How does a small protein grip a surface where exposed backbone, oily side chains and charges lie side by side? Backbone needs hydrogen-bond partners, oily groups need cover, and charges need water or an opposite charge. The target posing this problem is a RelE family toxin from a Lactobacillales toxin-antitoxin system.

Target sequence: MEKPEFETYKRPNGHDEFDEWLQQLPIKDRAKLLQVITDTQDQGLLVAQRMTWVKKIASAKNVYELRSKVSSNIQRALYFHVKGPNVAVKFN

The starting design, an 81-residue minibinder: MRIRIRETSTRPLPEGDISAYVLVPATVSYRELARMIVDMSPRRLGRQLIDYEIERRGNRVRIRIRVRVGDNVREYEEIEE

All structures and outcomes here are predicted by computer, and none is measured. Each mutant carries several swaps in the binder and is compared with the parent, the best design so far.

## Mutant 1

What do Met40Phe in the helix and Tyr76Trp in strand 4 do? Predicted affinity is higher, and both are kept. Phe40 retains methionine's contacts with the target's Tyr9 and Phe80 and adds Val82, so a broad ring may cover this patch better. Trp76 has no steady contact yet, but the binder also shifts position, leaving the credit uncertain.

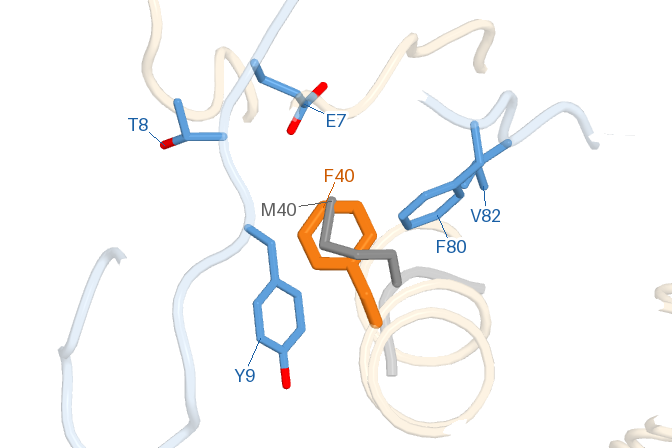
Met40Phe near the target's Tyr9, Phe80 and Val82, with the old side chain gray, the new one orange and target residues blue. Each close-up shows one of several predicted models, with close polar atoms joined by dashes; a bond that most other predictions lack is treated as absent in the text.

## Mutant 2

How do the loop swaps Ala26Pro and Arg47Leu fare? Predicted affinity is about the same, so the parent stays. Pro26 still touches the target's Arg76 and trades Ala77 for Trp21, while Leu47 settles against Val87. The binder shifts, and gains and losses may cancel.

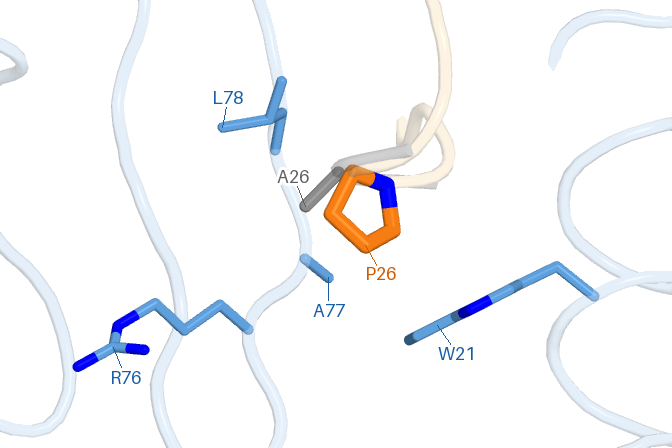
Ala26Pro beside the target's Trp21, Arg76 and Ala77.

## Mutant 3

What follows from Leu13Gln and Gly46Tyr, both in loops? This mutant has lower predicted affinity and is dropped. Neither original residue steadily touches the target, and the mutant cannot be placed reliably, so contacts offer no explanation. The loop may need glycine's flexibility.

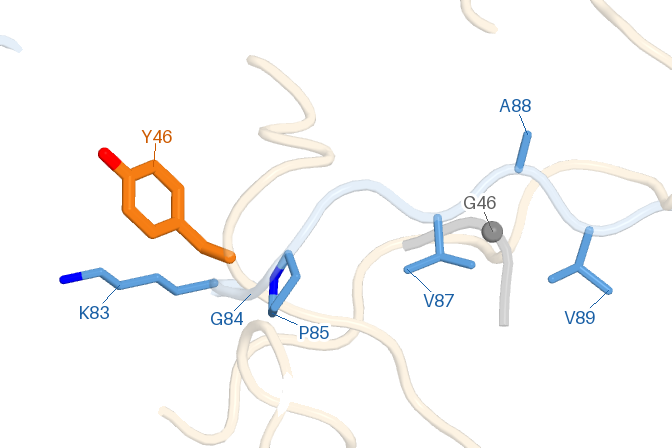
Gly46Tyr, overlaid on the earlier design's pose, near the target's Lys83, Gly84 and Pro85.

## Mutant 4

What about Ile5Arg and Gly46Leu in loops, with Val22Thr and Leu23Val in strand 1? Predicted affinity is far lower, with no trustworthy pose. In the parent, Val22 lies against the target's Tyr9 and Phe80, and Leu23 against Phe6, Phe18 and Ile37. Threonine brings a hydroxyl into oily surroundings and valine shortens the reach, either of which could hurt. Gly46 is also replaced again.

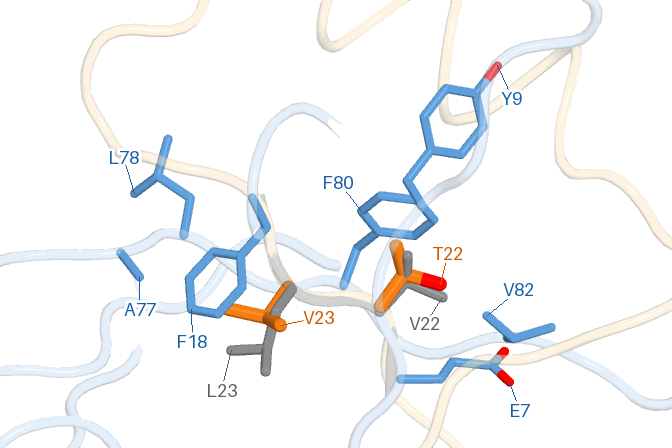
Leu23Val and Val22Thr among the target's Tyr9, Phe18 and Phe80.

## Mutant 5

How does the helix respond to Leu33Phe, Met36Phe, Asp39Leu and Arg43Lys? The predicted affinity is lower, and the binding position is unresolved. The parent's Leu33 touches the target's Val63 and Phe80, Met36 and Asp39 meet Tyr9, and Arg43 hydrogen-bonds to the backbone of Lys10. The new rings may crowd this face, and leucine cannot supply Asp39's hydrogen bond to Tyr9.

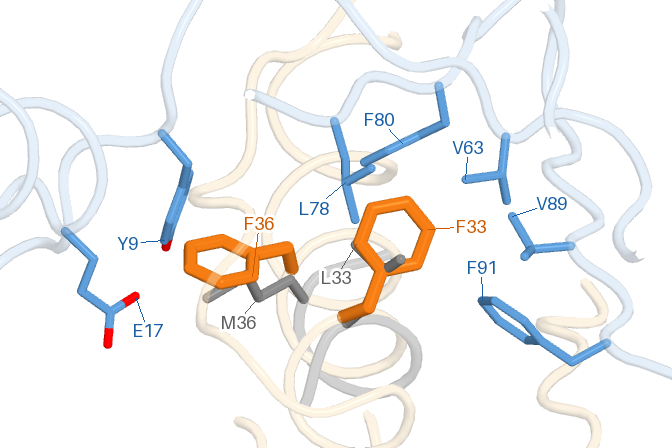
Leu33Phe and Met36Phe near the target's Tyr9, Val63 and Phe80.

## Mutant 6

Where do Ile3Leu and Ile18Val in loops lead, with Arg74Gln and Glu78Met in strand 4? They give far higher predicted affinity and a new parent. As the binder shifts, previously idle positions engage: Gln74 hydrogen-bonds to the target's backbone at His81 and Lys83, and Met78 covers Val63. An amide suits exposed backbone, and methionine suits an oily neighbor, so these may explain the gain. Val18 adds contact with the target's Asn86, while Leu3 leaves Leu34.

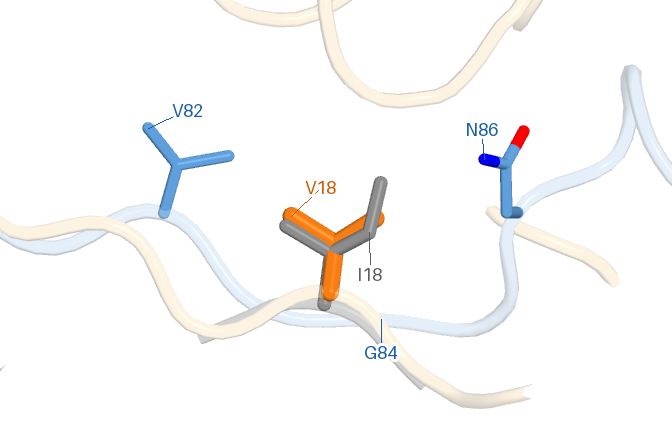
Ile18Val near the target's Val82, Gly84 and Asn86.

## Mutant 7

What comes of the reversal Leu3Ile, together with Pro42Gln in the helix and Asn72Glu in strand 4? Again predicted affinity is far higher, and all are carried forward. Ile3 regains the target's Leu34, and Glu72 forms a salt bridge with Lys83, where asparagine had no steady partner. Gln42 makes no lasting contact, though removing proline could steady the helix. Their shares cannot be separated.

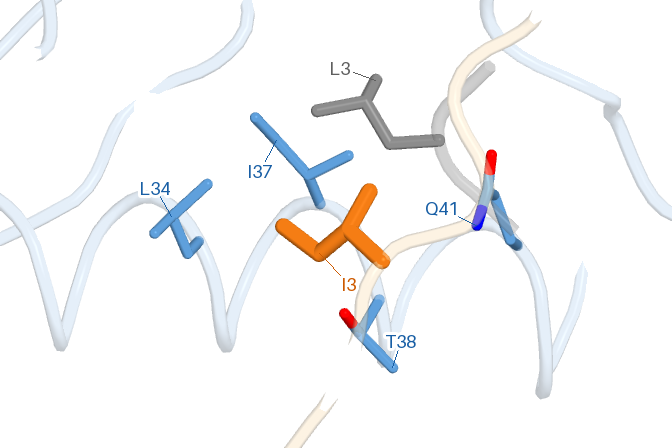
Leu3Ile, with the old binder overlaid on the new pose, near the target's Leu34, Ile37 and Gln41.

## Mutant 8

What happens with Asp39Ile and Arg44Trp in the helix, plus Val73Tyr in strand 4? The parent stays, as predicted affinity is lower. Ile39 still touches the target's Tyr9 but cannot hydrogen-bond to it. Trp44 gives up arginine's salt bridge with the target's Glu7 and only grazes Tyr9, while Tyr73 finds no partner. Polar bonds seem to be traded for little new packing.

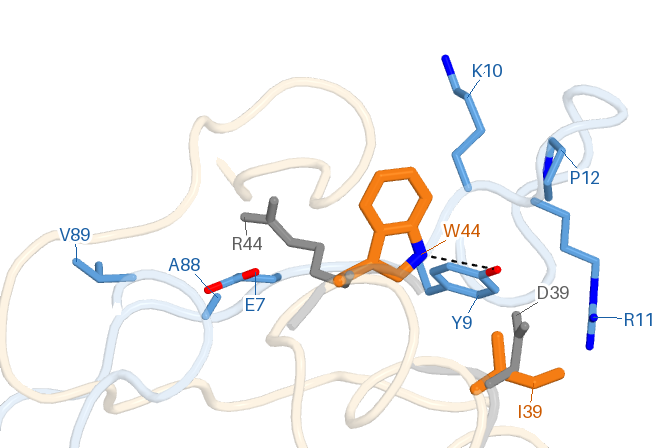
Arg44Trp and Asp39Ile near the target's Glu7 and Tyr9.

## Mutant 9

How do Ala20Pro in strand 1 and Glu75Pro in strand 4 turn out? Predicted affinity is far lower. Proline lacks the backbone NH that strands use for pairing, a likely handicap here. Position 20 loses its backbone bond to the target's Val82, position 75 loses its salt bridge to Lys61 and its bond to Asn62, and the binder shifts.

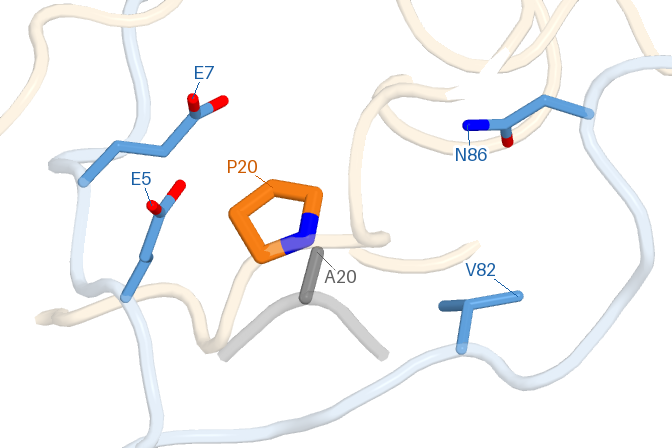
Ala20Pro near the target's Glu7 and Val82.

## Mutant 10

What do the strand swaps Val24Ile and Ile79Thr bring, alongside Asp39Thr and Arg44His in the helix? The result is lower predicted affinity. Ile24 adds contact with the target's Phe80, and Thr79 keeps the backbone bond to Ser59. However, Thr39 loses the hydrogen bond to the target's Tyr9, and His44 the salt bridge to Glu7. These losses echo mutant 8 and may outweigh the extra packing.

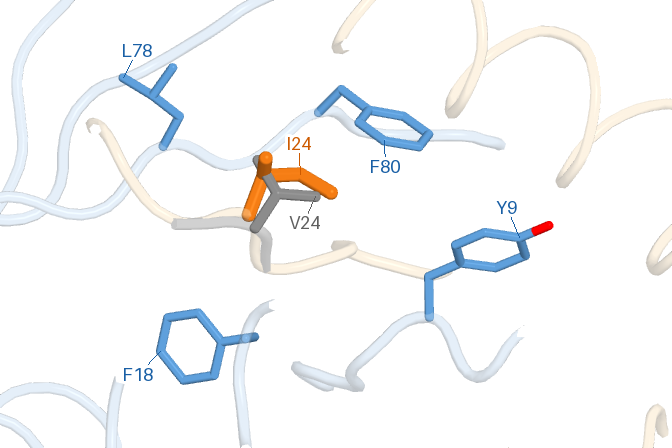
Val24Ile near the target's Leu78 and Phe80.

## Mutant 11

What is the effect of Glu7Arg in a binder loop and Glu75Asp in strand 4? Predicted affinity comes out far lower. Arg7 cannot form glutamate's salt bridge with the target's Lys10. Asp75 keeps its charge but, perhaps because it is shorter, loses the target's Lys61 and Asn62. The binder's Glu72 also parts from the target's Lys83.

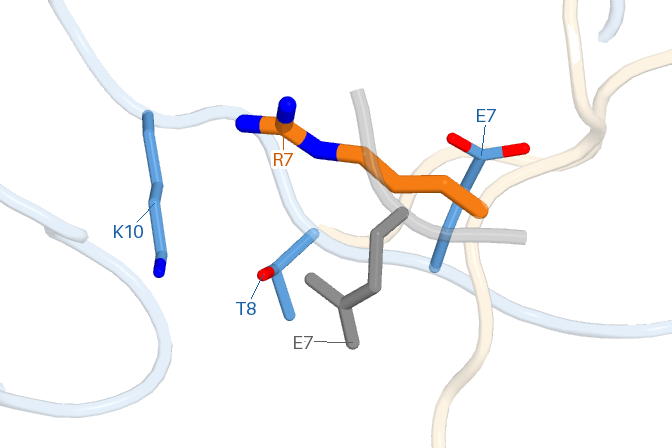
Glu7Arg, with the old binder overlaid on the new pose, near the target's Glu7, Thr8 and Lys10.

## Mutant 12

How do Ala20His in strand 1 and Val38Ile in the helix compare? With higher predicted affinity, this mutant becomes the parent. Unlike proline, His20 preserves the backbone bond to the target's Val82, and its polar ring touches and hydrogen-bonds to the target's Glu7. Neither residue at position 38 has a steady contact, so histidine is the likelier contributor.

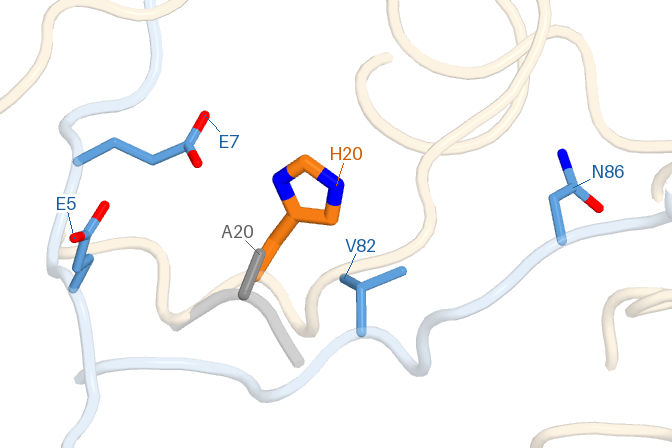
Ala20His near the target's Glu7 and Val82.

## Mutant 13

What if Phe40Met restores the original helix residue while Glu72Gln alters strand 4? Predicted affinity is lower. Phe40 spans the target's Glu7, Tyr9, Phe80 and Val82, whereas Met40 holds only Phe80. Neutral Gln72 forfeits the salt bridge to the target's Lys83. Either loss could matter.

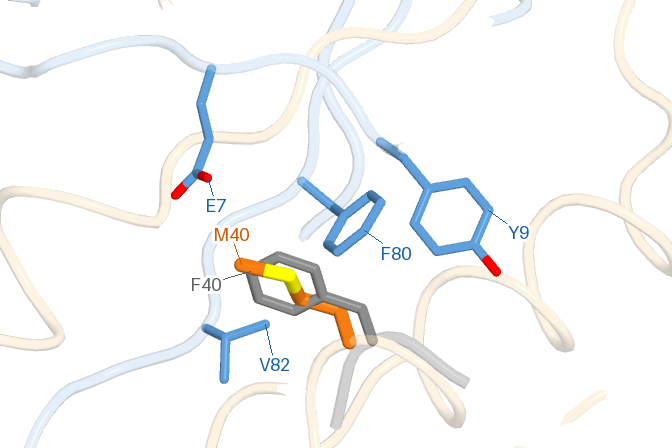
Phe40Met near the target's Tyr9, Phe80 and Val82.

## Mutant 14

What results from Ile3Ala and Val28Tyr in loops, with Met36Asp in the helix? This combination has lower predicted affinity. Tyr28 hydrogen-bonds to the target's Arg11, and Asp36 forms a salt bridge with it. Yet position 36 abandons the target's Tyr9, and small Ala3 misses Leu34. The new polar links, which must compete with water, apparently do not repay the lost packing.

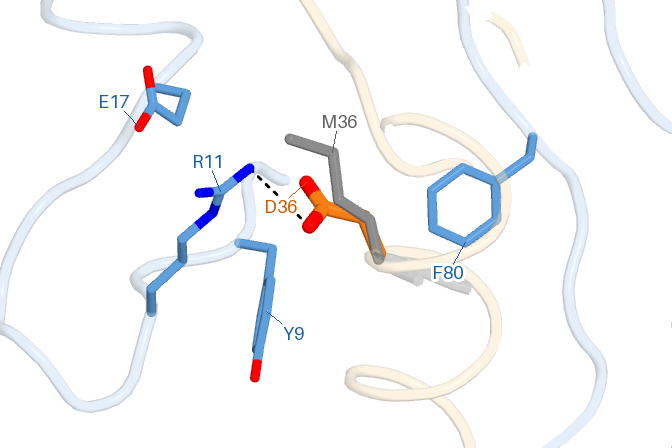
Met36Asp near the target's Tyr9 and Arg11.

## Mutant 15

How do the loop swaps Arg4Glu, Arg6Tyr and Gly70Phe behave with Glu75Tyr in strand 4? Their predicted affinity is lower than the parent's. The loop positions have little or no target contact, before or after. Tyr75 still touches the target's Lys61 and bonds to Asn62 through its backbone, but the salt bridge is gone, a plausible cost.

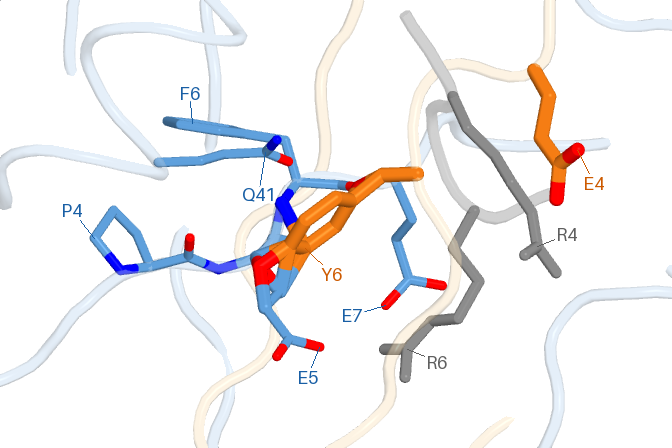
Arg6Tyr and Arg4Glu near the target's Phe6 and Gln41.

## Mutant 16

What do Phe40Leu in the helix and Trp76Phe in strand 4 change? Predicted affinity is far lower. Like methionine in mutant 13, Leu40 retains only the target's Phe80. Trp76 by now rests on the target's Asn62 and Val82 and hydrogen-bonds to the backbone of His81. Phe76 trades Val82 for Phe80 and has no ring NH to make that bond.

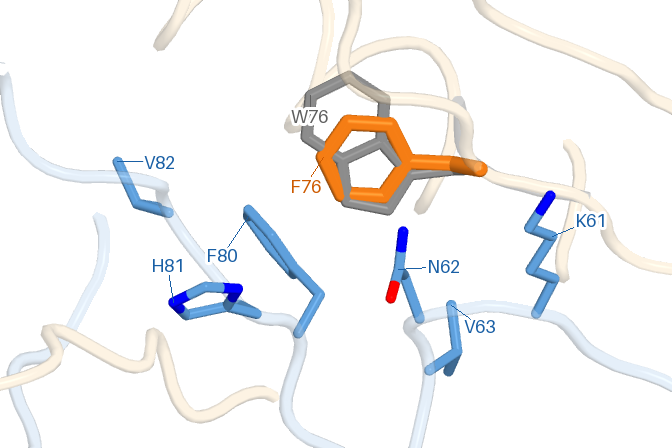
Trp76Phe near the target's Asn62, His81 and Val82.

## Mutant 17

And if Trp76Phe comes with the loop swap Glu15Ile? Predicted affinity is lower, and the parent stays. Phe76 touches the target's Asn62, Phe80, His81 and Val82 but again lacks the hydrogen bond, while Ile15 loses Asn86. The milder drop than in mutant 16 suggests that Phe40Leu costs something there, although neither mutant tests a swap alone.

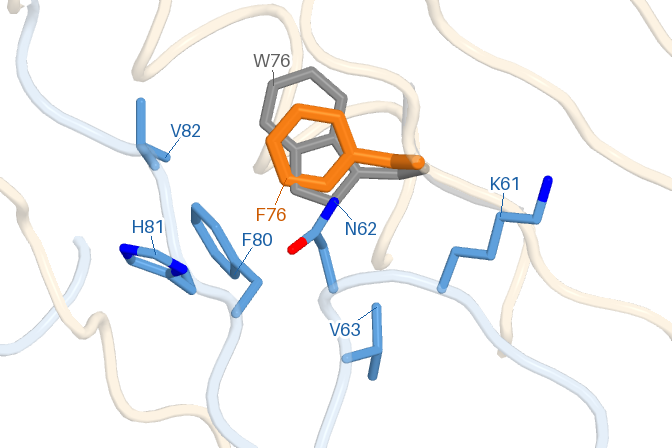
Trp76Phe beside the target's Phe80, His81 and Val82.

## What this target wants

The best design is mutant 12, with far higher predicted affinity than the start and a confidently modelled interface. It carries Ile18Val, Ala20His, Val38Ile, Met40Phe, Pro42Gln, Asn72Glu, Arg74Gln, Tyr76Trp and Glu78Met.

Final sequence: MRIRIRETSTRPLPEGDVSHYVLVPATVSYRELARMIIDFSQRRLGRQLIDYEIERRGNRVRIRIRVRVGDEVQEWEMIEE

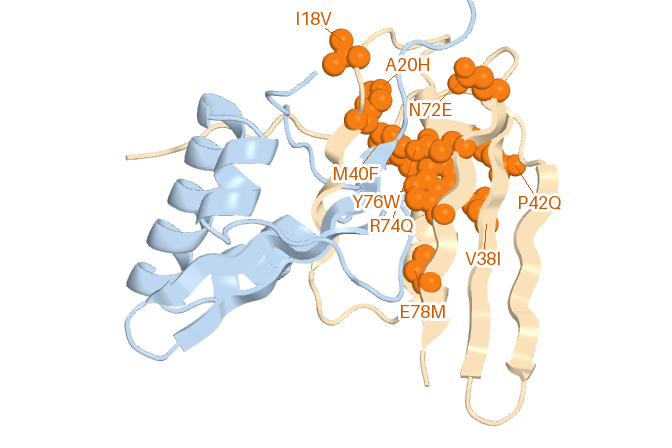
The final complex, with the target pale blue, the binder pale orange and side chains that differ from the start as orange spheres.

The predictions favor a binder strand, positions 20 to 24, that pairs with the target's backbone. It carries a polar ring at 20 for the target's Glu7, followed by hydrophobic Tyr21, Val22, Leu23, Val24 and Pro25. They also favor oily helix residues over the target's Tyr9 and Phe80, notably an aromatic ring at 40, and the binder's Ile3 against the target's Leu34.

Around this core, the favored designs offer glutamates at 7, 72 and 75 to the target's Lys10, Lys83 and Lys61, Arg44 to its Glu7, and Asp39 to its Tyr9. Along strand 4, Gln74 and Trp76 hydrogen-bond to the target's backbone, and Met78 covers its Val63.

Since swaps always come in groups, these preferences are inferences. The predictions argue against proline in the pairing strands, smaller or more polar residues in the oily core, replacing Gly46, and giving up established salt bridges or hydrogen bonds for extra bulk.